# Design review: a nanobody against a bacterial GIY-YIG nuclease family protein

Target sequence: MSAYIYCLYSTGNGVPRYVGLTDEKVSYRFKQHITAALEKEPGAVYDWIRDAWRQGCDVAVFILQEGIMPNDYAMFEQYWIDQFADLLNVLDNRDGKSNSTIAKQVINAIQAQLKLGRRAVPRDTT

Starting nanobody sequence: QVQLQESGGGLVQAGGSLRLSCAASGNTFRLYLMGWYRQAPGKEREFVAAIDRDGNTLYADSVKGRFTISRDNAKNTVYLQMNSLKPEDTAVYYCASGFGSYWGQGTQVTVSS

Structure prediction before any mutation:
Amino acid sequence: MSAYIYCLYSTGNGVPRYVGLTDEKVSYRFKQHITAALEKEPGAVYDWIRDAWRQGCDVAVFILQEGIMPNDYAMFEQYWIDQFADLLNVLDNRDGKSNSTIAKQVINAIQAQLKLGRRAVPRDTT
Amino acid sequence: QVQLQESGGGLVQAGGSLRLSCAASGNTFRLYLMGWYRQAPGKEREFVAAIDRDGNTLYADSVKGRFTISRDNAKNTVYLQMNSLKPEDTAVYYCASGFGSYWGQGTQVTVSS
């Protein structure tokens, strides 16, 4: 079954803080994150989501890549984690230091949508 | 609109080489990571190689050391140099954007023993 790689960002600044992989619908996985935060589950991502809500912001999802096969999950997930600064993902030696060119393009796309009164919509929400 | 056009497939004997090309038309940040997948009859599609505009490369373990991906950003074209070909490399090879949003029609590579 193929998978998606997505990021979560705060509507306050449009900057991704988490990269995830799922072989389910991205909208379903996103809902799981939101539900876990509402149910006060411990974890850095859920703490960050709750902090965003306390600041009057929301959290949204942007699809980075689709069609990833199981043998390639780790490789592509690490590729995307390496592109972004300041991720909440727990990594031993590959935490991003600064945003790469593609990460800056993703952030710019998100911020442009936020300025138009939109948030990024998961691609599987047809 | 984005189109991906593969070329360079064909029939080759084991141990031989082929060079695939993929020209992209259109302009979107989603072409930043481009690459190749392949599918043999009765098998799932599998990743082969990818390259981004910064020159970072990714390879499947099965092709490391034999295949080389490269990119000409000015022509918006990606190349796959396939050396030391084996019969198990026989497949339809598809050019794809790294986001998975755009796919070519595929080009057949057949490696005879």

The site on the target spans a strand from Phe62 to Glu66, a helix bearing Asp72, Met75, Phe76, Tyr79 and Trp80, and a helical stretch from Thr101 to Ala109. Numbering is sequential along each chain and follows no antibody scheme. All structures and binding effects here are computed, not measured.

## 1. Y32N

The edit puts asparagine in place of binder Tyr32, a CDR1 residue that rests against target Thr101 and Ile102. With Y32N, predicted binding improves, and the variant becomes the running best.

Asn32 keeps the Ile102 contact and hydrogen-bonds to target Gln105. Binder Asp54 gains hydrogen bonds to target Thr101, binder Phe29 trades target Ala109 for Val106, and binder Glu44 leaves target Met69. The smaller side chain probably lets the loops settle into these polar contacts.

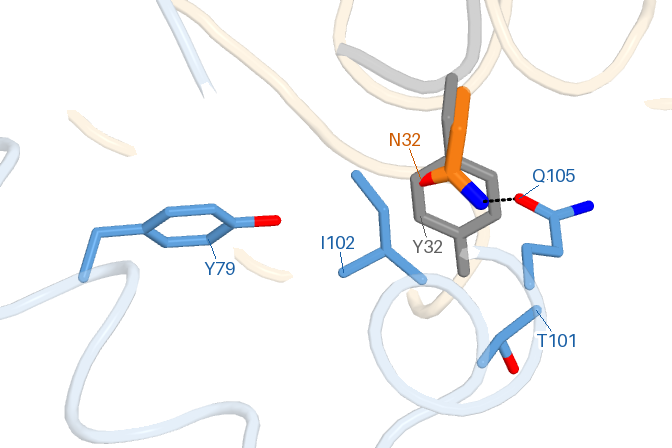
Y32N near target Thr101, Ile102 and Gln105, with the old side chain gray, the new one orange and target residues blue. In every panel, a dashed line is a polar contact in that particular model; the discussion ignores those that don't recur across predictions.

## 2. F29Y/D54S

Binder Phe29 lies against target Phe62, Gln105 and Val106, while binder Asp54 hydrogen-bonds to the side chain and backbone of target Thr101. Predicted affinity after F29Y/D54S is sharply reduced, and the pair is dropped.

Tyr29 loses Phe62, and Ser54 only grazes Thr101. Either the lost aromatic packing or the lost hydrogen bonds could be responsible.

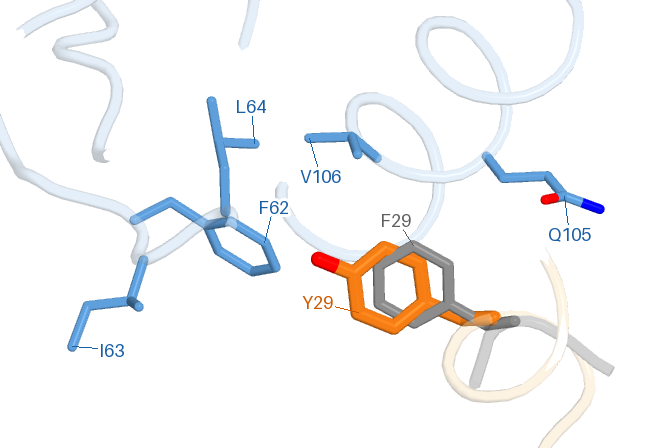
F29Y beside target Phe62, Gln105 and Val106.

## 3. L33R/Y59H

Binder Leu33 contacts target Tyr79, and binder Tyr59 just brushes target Met75. Modelled binding under L33R/Y59H is severely impaired, so neither edit stays.

The variant cannot be placed reliably on the target. A long, charged arginine may suit the Tyr79 contact poorly, but its effect is not separated from that of His59.

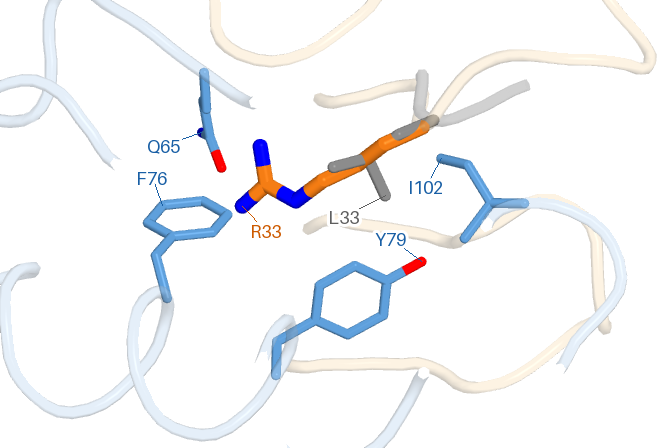
L33R overlaid on the earlier pose, near target Phe76 and Tyr79.

## 4. N32Y/G98R

Binder Asn32, which touches target Ile102 and bonds to Gln105, reverts to tyrosine. Binder Gly98, without a stable contact, becomes arginine. Predicted affinity for this variant goes down steeply, and the running best stands.

No dependable pose emerges. The reversal presumably gives up the gain of step 1, and arginine may also crowd CDR3.

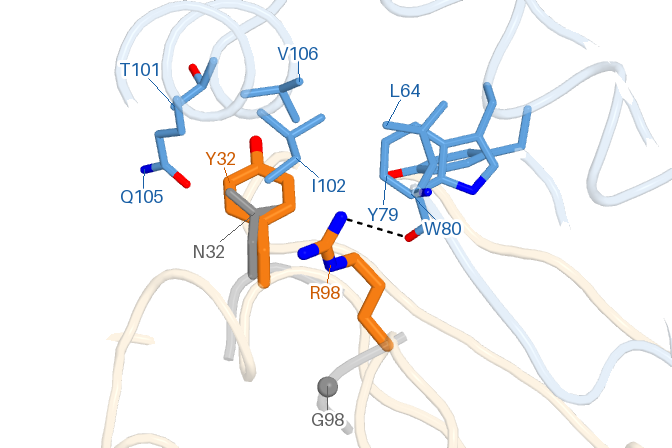
N32Y/G98R among target Leu64, Trp80, Ile102 and Gln105.

## 5. D52S/Y102L

Binder Asp52 in CDR2 leans on target Tyr79 and hydrogen-bonds to it, whereas binder Tyr102 has no consistent partner on the target. Computed binding after D52S/Y102L deteriorates greatly, and both edits are discarded.

The binding geometry is uncertain. Serine may be too short to reach Tyr79, though an indirect effect of Leu102 on CDR3 is also possible.

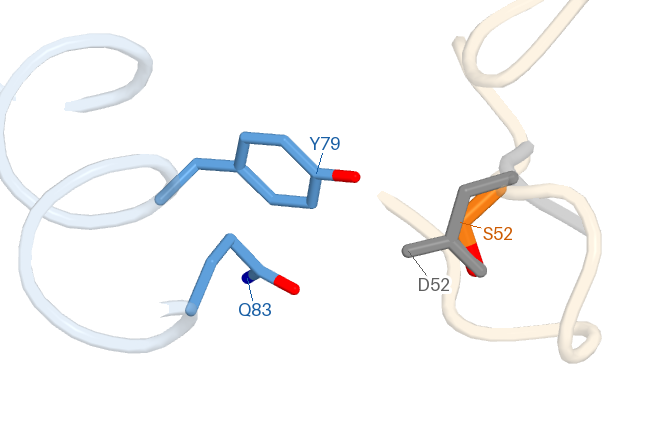
D52S overlaid on the earlier pose, near target Tyr79 and Gln83.

## 6. G98K/F99K

Lysines replace binder Gly98, which makes no lasting contact, and Phe99, which nestles among target Leu64, Gln65, Trp80 and Ile102 and pairs backbones with Glu66. The variant is expected to associate far less readily than the running best and is set aside.

Its position on the target is unresolved. Swapping an aromatic ring for a charge in largely hydrophobic surroundings is a likely cost, although neither lysine is tested alone.

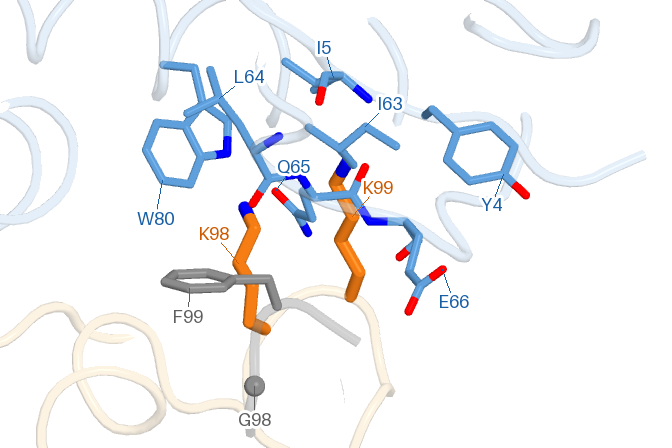
G98K/F99K overlaid on the earlier pose, near target Leu64, Gln65, Glu66 and Trp80.

## 7. L58G

This edit removes the side chain of binder Leu58, which covers target Met75, Phe76 and Tyr79 from CDR2. With L58G, predicted binding weakens drastically, so leucine stays.

The model finds no convincing placement. Glycine offers this hydrophobic patch almost nothing, which suggests that the leucine acts as an anchor.

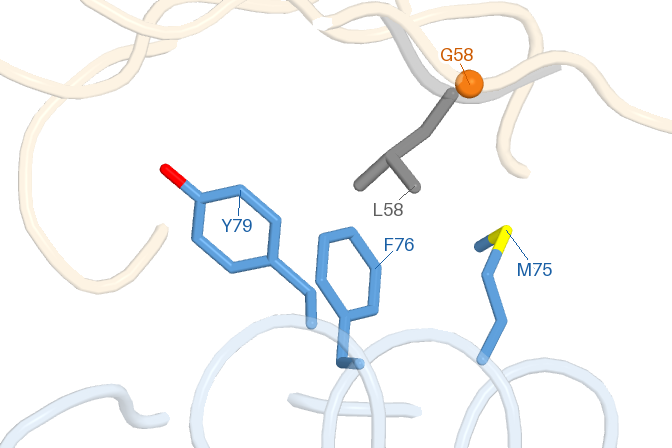
L58G overlaid on the earlier pose, facing target Met75, Phe76 and Tyr79.

## 8. L33P/L58F

Both binder leucines touch target Tyr79, and Leu58 also meets Met75 and Phe76. Predicted affinity after L33P/L58F is greatly reduced, and the leucines are retained.

No trustworthy pose is available to inspect. Proline could distort the backbone at the end of CDR1, or the rigid phenyl ring could fit the helix poorly.

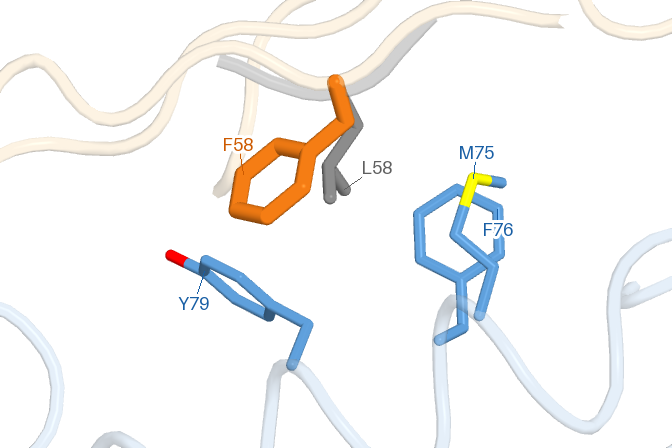
L58F overlaid on the earlier pose, facing target Met75, Phe76 and Tyr79.

## 9. L31I/S101L

Binder Leu31 in CDR1 has no persistent target contact, and binder Ser101 in CDR3 hydrogen-bonds to target Glu66. Modelled binding under L31I/S101L is improved, and both edits enter the running best.

Ile31 still finds no regular partner, while Leu101 loses the hydrogen bond and scarcely reaches Glu66. The contacts do not explain the gain.

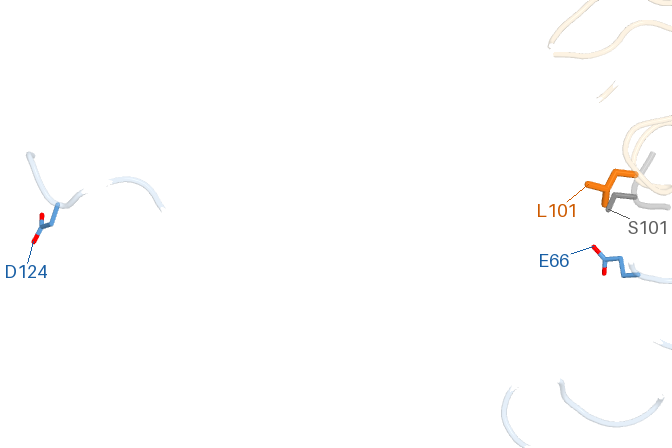
S101L near target Glu66 and Asp124.

## 10. F29W/L101S

Binder Phe29, now against target Gln105 and Val106, grows to tryptophan. Binder Leu101, skimming target Glu66, returns to serine. Predicted affinity for the variant goes up, making it the running best.

Trp29 adds target Phe62 and Leu64, bridging strand and helix. Ser101 recovers its hydrogen bond to Glu66, and binder Phe99 regains its backbone pairing with that residue. The broad indole plausibly fills the hydrophobic surface better, but the step does not isolate either edit.

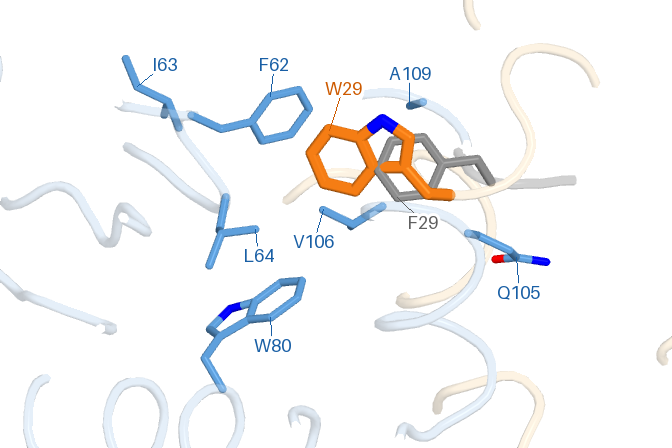
F29W among target Phe62, Leu64, Gln105 and Val106.

## 11. D52L

Leucine replaces binder Asp52, the hydrogen-bonding partner of target Tyr79. Computed binding after D52L deteriorates severely, and aspartate remains.

The variant has no well-defined pose. Leucine is similar in size but its side chain cannot accept a hydrogen bond. Together with step 5, this suggests a need for both polarity and reach.

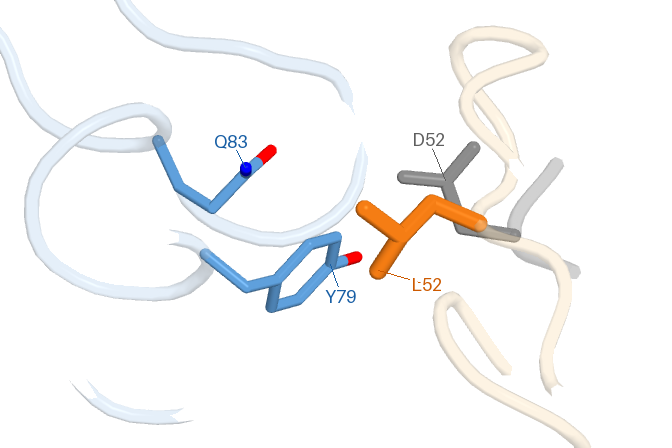
D52L overlaid on the earlier pose, near target Tyr79 and Gln83.

## 12. G100N/S101H

Binder Gly100 lightly touches target Glu66, to which binder Ser101 hydrogen-bonds. The G100N/S101H variant is predicted to associate less readily than the running best and is not kept.

Asn100 packs against Glu66 and bonds to its backbone, and His101 retains a hydrogen bond to it. Binder Trp29, however, trades target Leu64 for Ala109. That shift may outweigh the added local contact.

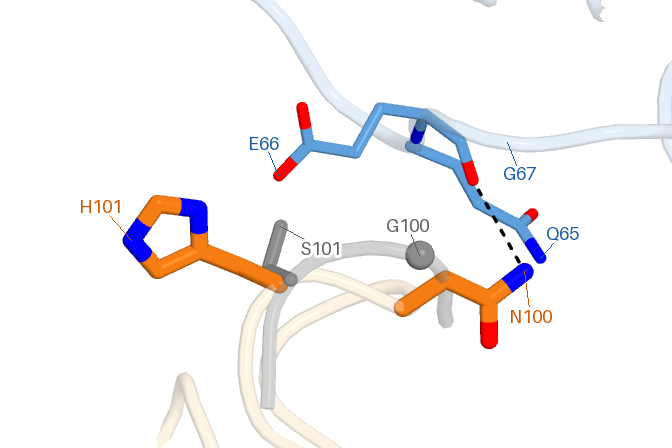
G100N/S101H beside target Gln65, Glu66 and Gly67.

## 13. S101M

Methionine replaces binder Ser101, removing the hydroxyl that bonds to target Glu66. With S101M, predicted binding holds about steady, and the running best keeps serine.

Met101 lies along target Ile63 and Glu66, so packing appears to make up for the hydrogen bond.

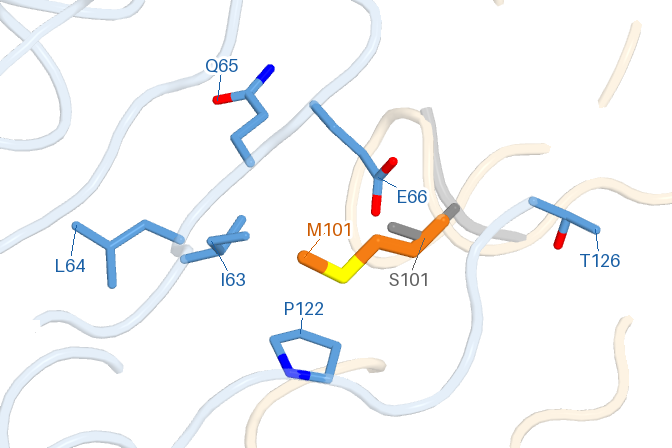
S101M near target Ile63 and Glu66.

## 14. Y59D/G100H

Binder Tyr59 and Gly100 make only glancing contact with target Met75 and Glu66, respectively. Predicted affinity after Y59D/G100H is reduced, and neither edit is carried forward.

The new residues remain just as peripheral, but binder Trp29 loses target Leu64. Since step 12 shows the same loss, replacing Gly100 may alter how the binder sits, although both steps include another edit.

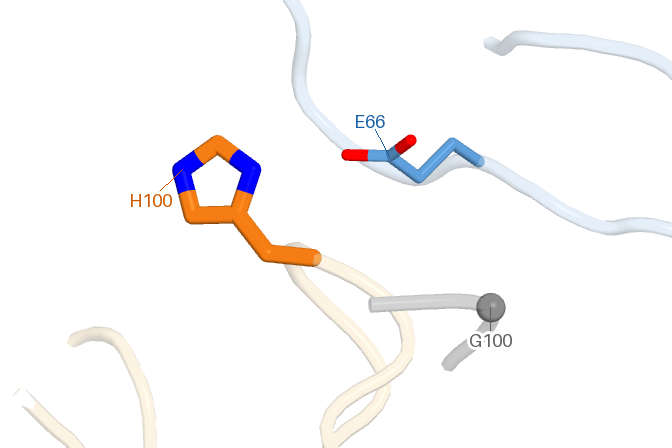
G100H near target Glu66, with the previous binder overlaid on the new pose.

## 15. S101N

Binder Ser101, bonded to target Glu66, becomes the larger but still polar asparagine. Modelled binding under S101N is impaired, so serine stays.

Asn101 also hydrogen-bonds to Glu66, leaving the decline unexplained by contacts. That bond alone seems a poor guide to this position.

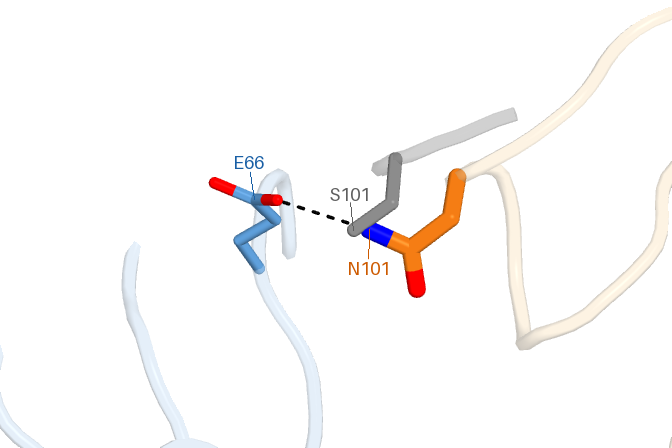
S101N beside target Glu66.

## 16. L58W

Tryptophan replaces binder Leu58 against target Met75, Phe76 and Tyr79. Predicted affinity for the L58W variant goes down sharply, and the edit is dropped.

No reliable complex emerges. Given the loss with glycine, and with phenylalanine in a paired edit, this patch probably depends on leucine's size and shape as well as its hydrophobicity.

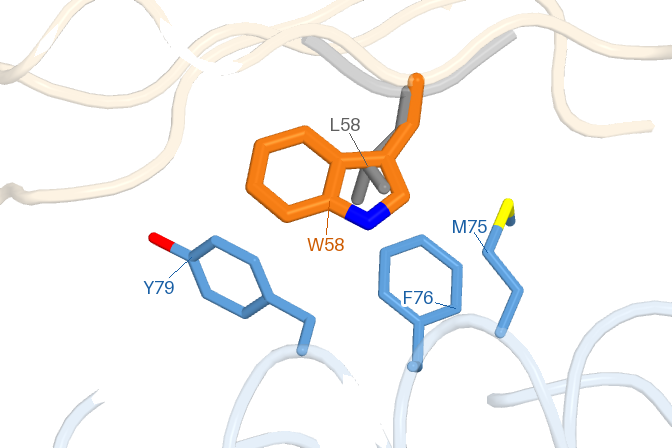
L58W overlaid on the earlier pose, facing target Met75, Phe76 and Tyr79.

## 17. D54T/S101Y

Binder Asp54 hydrogen-bonds to target Thr101, and binder Ser101 to target Glu66. Computed binding after D54T/S101Y deteriorates greatly, leaving the running best unchanged.

The new contacts cannot be established. As in step 2, losing the Asp54 carboxylate is a plausible cause, since it suits the hydrogen-bond donors at the start of a helix. The bulky tyrosine may also contribute.

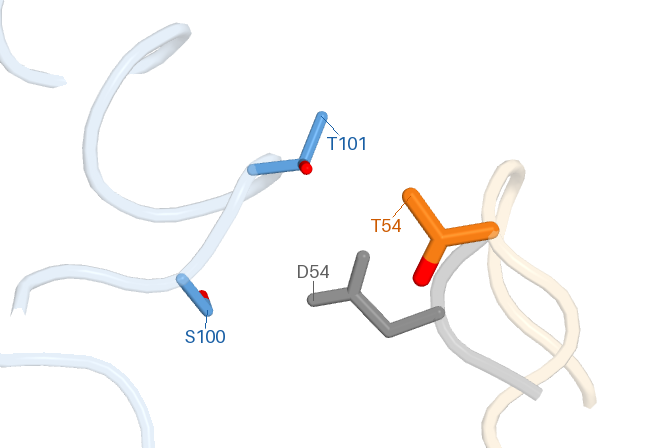
D54T near target Ser100 and Thr101.

## The final design and what the target favors

The best design comes from step 10. It carries F29W/L31I/Y32N and is predicted to bind far better than the starting nanobody, with a confidently modelled interface.

Final sequence: QVQLQESGGGLVQAGGSLRLSCAASGNTWRINLMGWYRQAPGKEREFVAAIDRDGNTLYADSVKGRFTISRDNAKNTVYLQMNSLKPEDTAVYYCASGFGSYWGQGTQVTVSS

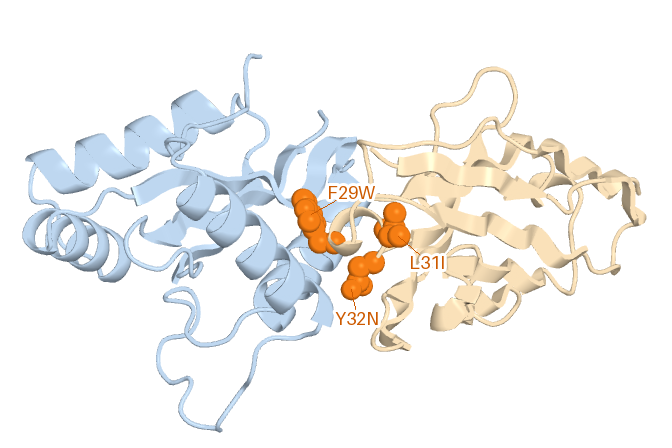
The whole final complex, with the target pale blue, the binder pale orange and side chains that differ from the start as orange spheres.

In CDR1, the predictions favor a broad aromatic at binder position 29, with tryptophan spanning target Phe62, Leu64, Gln105 and Val106, and a compact amide at 32 that bonds to Gln105. Binder Ile31 has no evident interface role.

Across the target helix from Asp72 to Tyr79, they favor keeping binder Leu33, Leu58 and the untested framework Phe47 for packing, with Asp52 bonding to Tyr79. Single edits make the case strongest for Asp52 and Leu58. Paired edits also support binder Asp54 against target Thr101, and binder Phe99, which ends up against target Gln65 and Phe76 with its backbone paired to Glu66.

Binder position 100 appears best left as glycine, while 101 accepts serine or methionine but fares worse with asparagine. The predictions argue against stripping or enlarging Leu58, replacing either interface aspartate and, less certainly, introducing positive charge at binder positions 33, 98 or 99.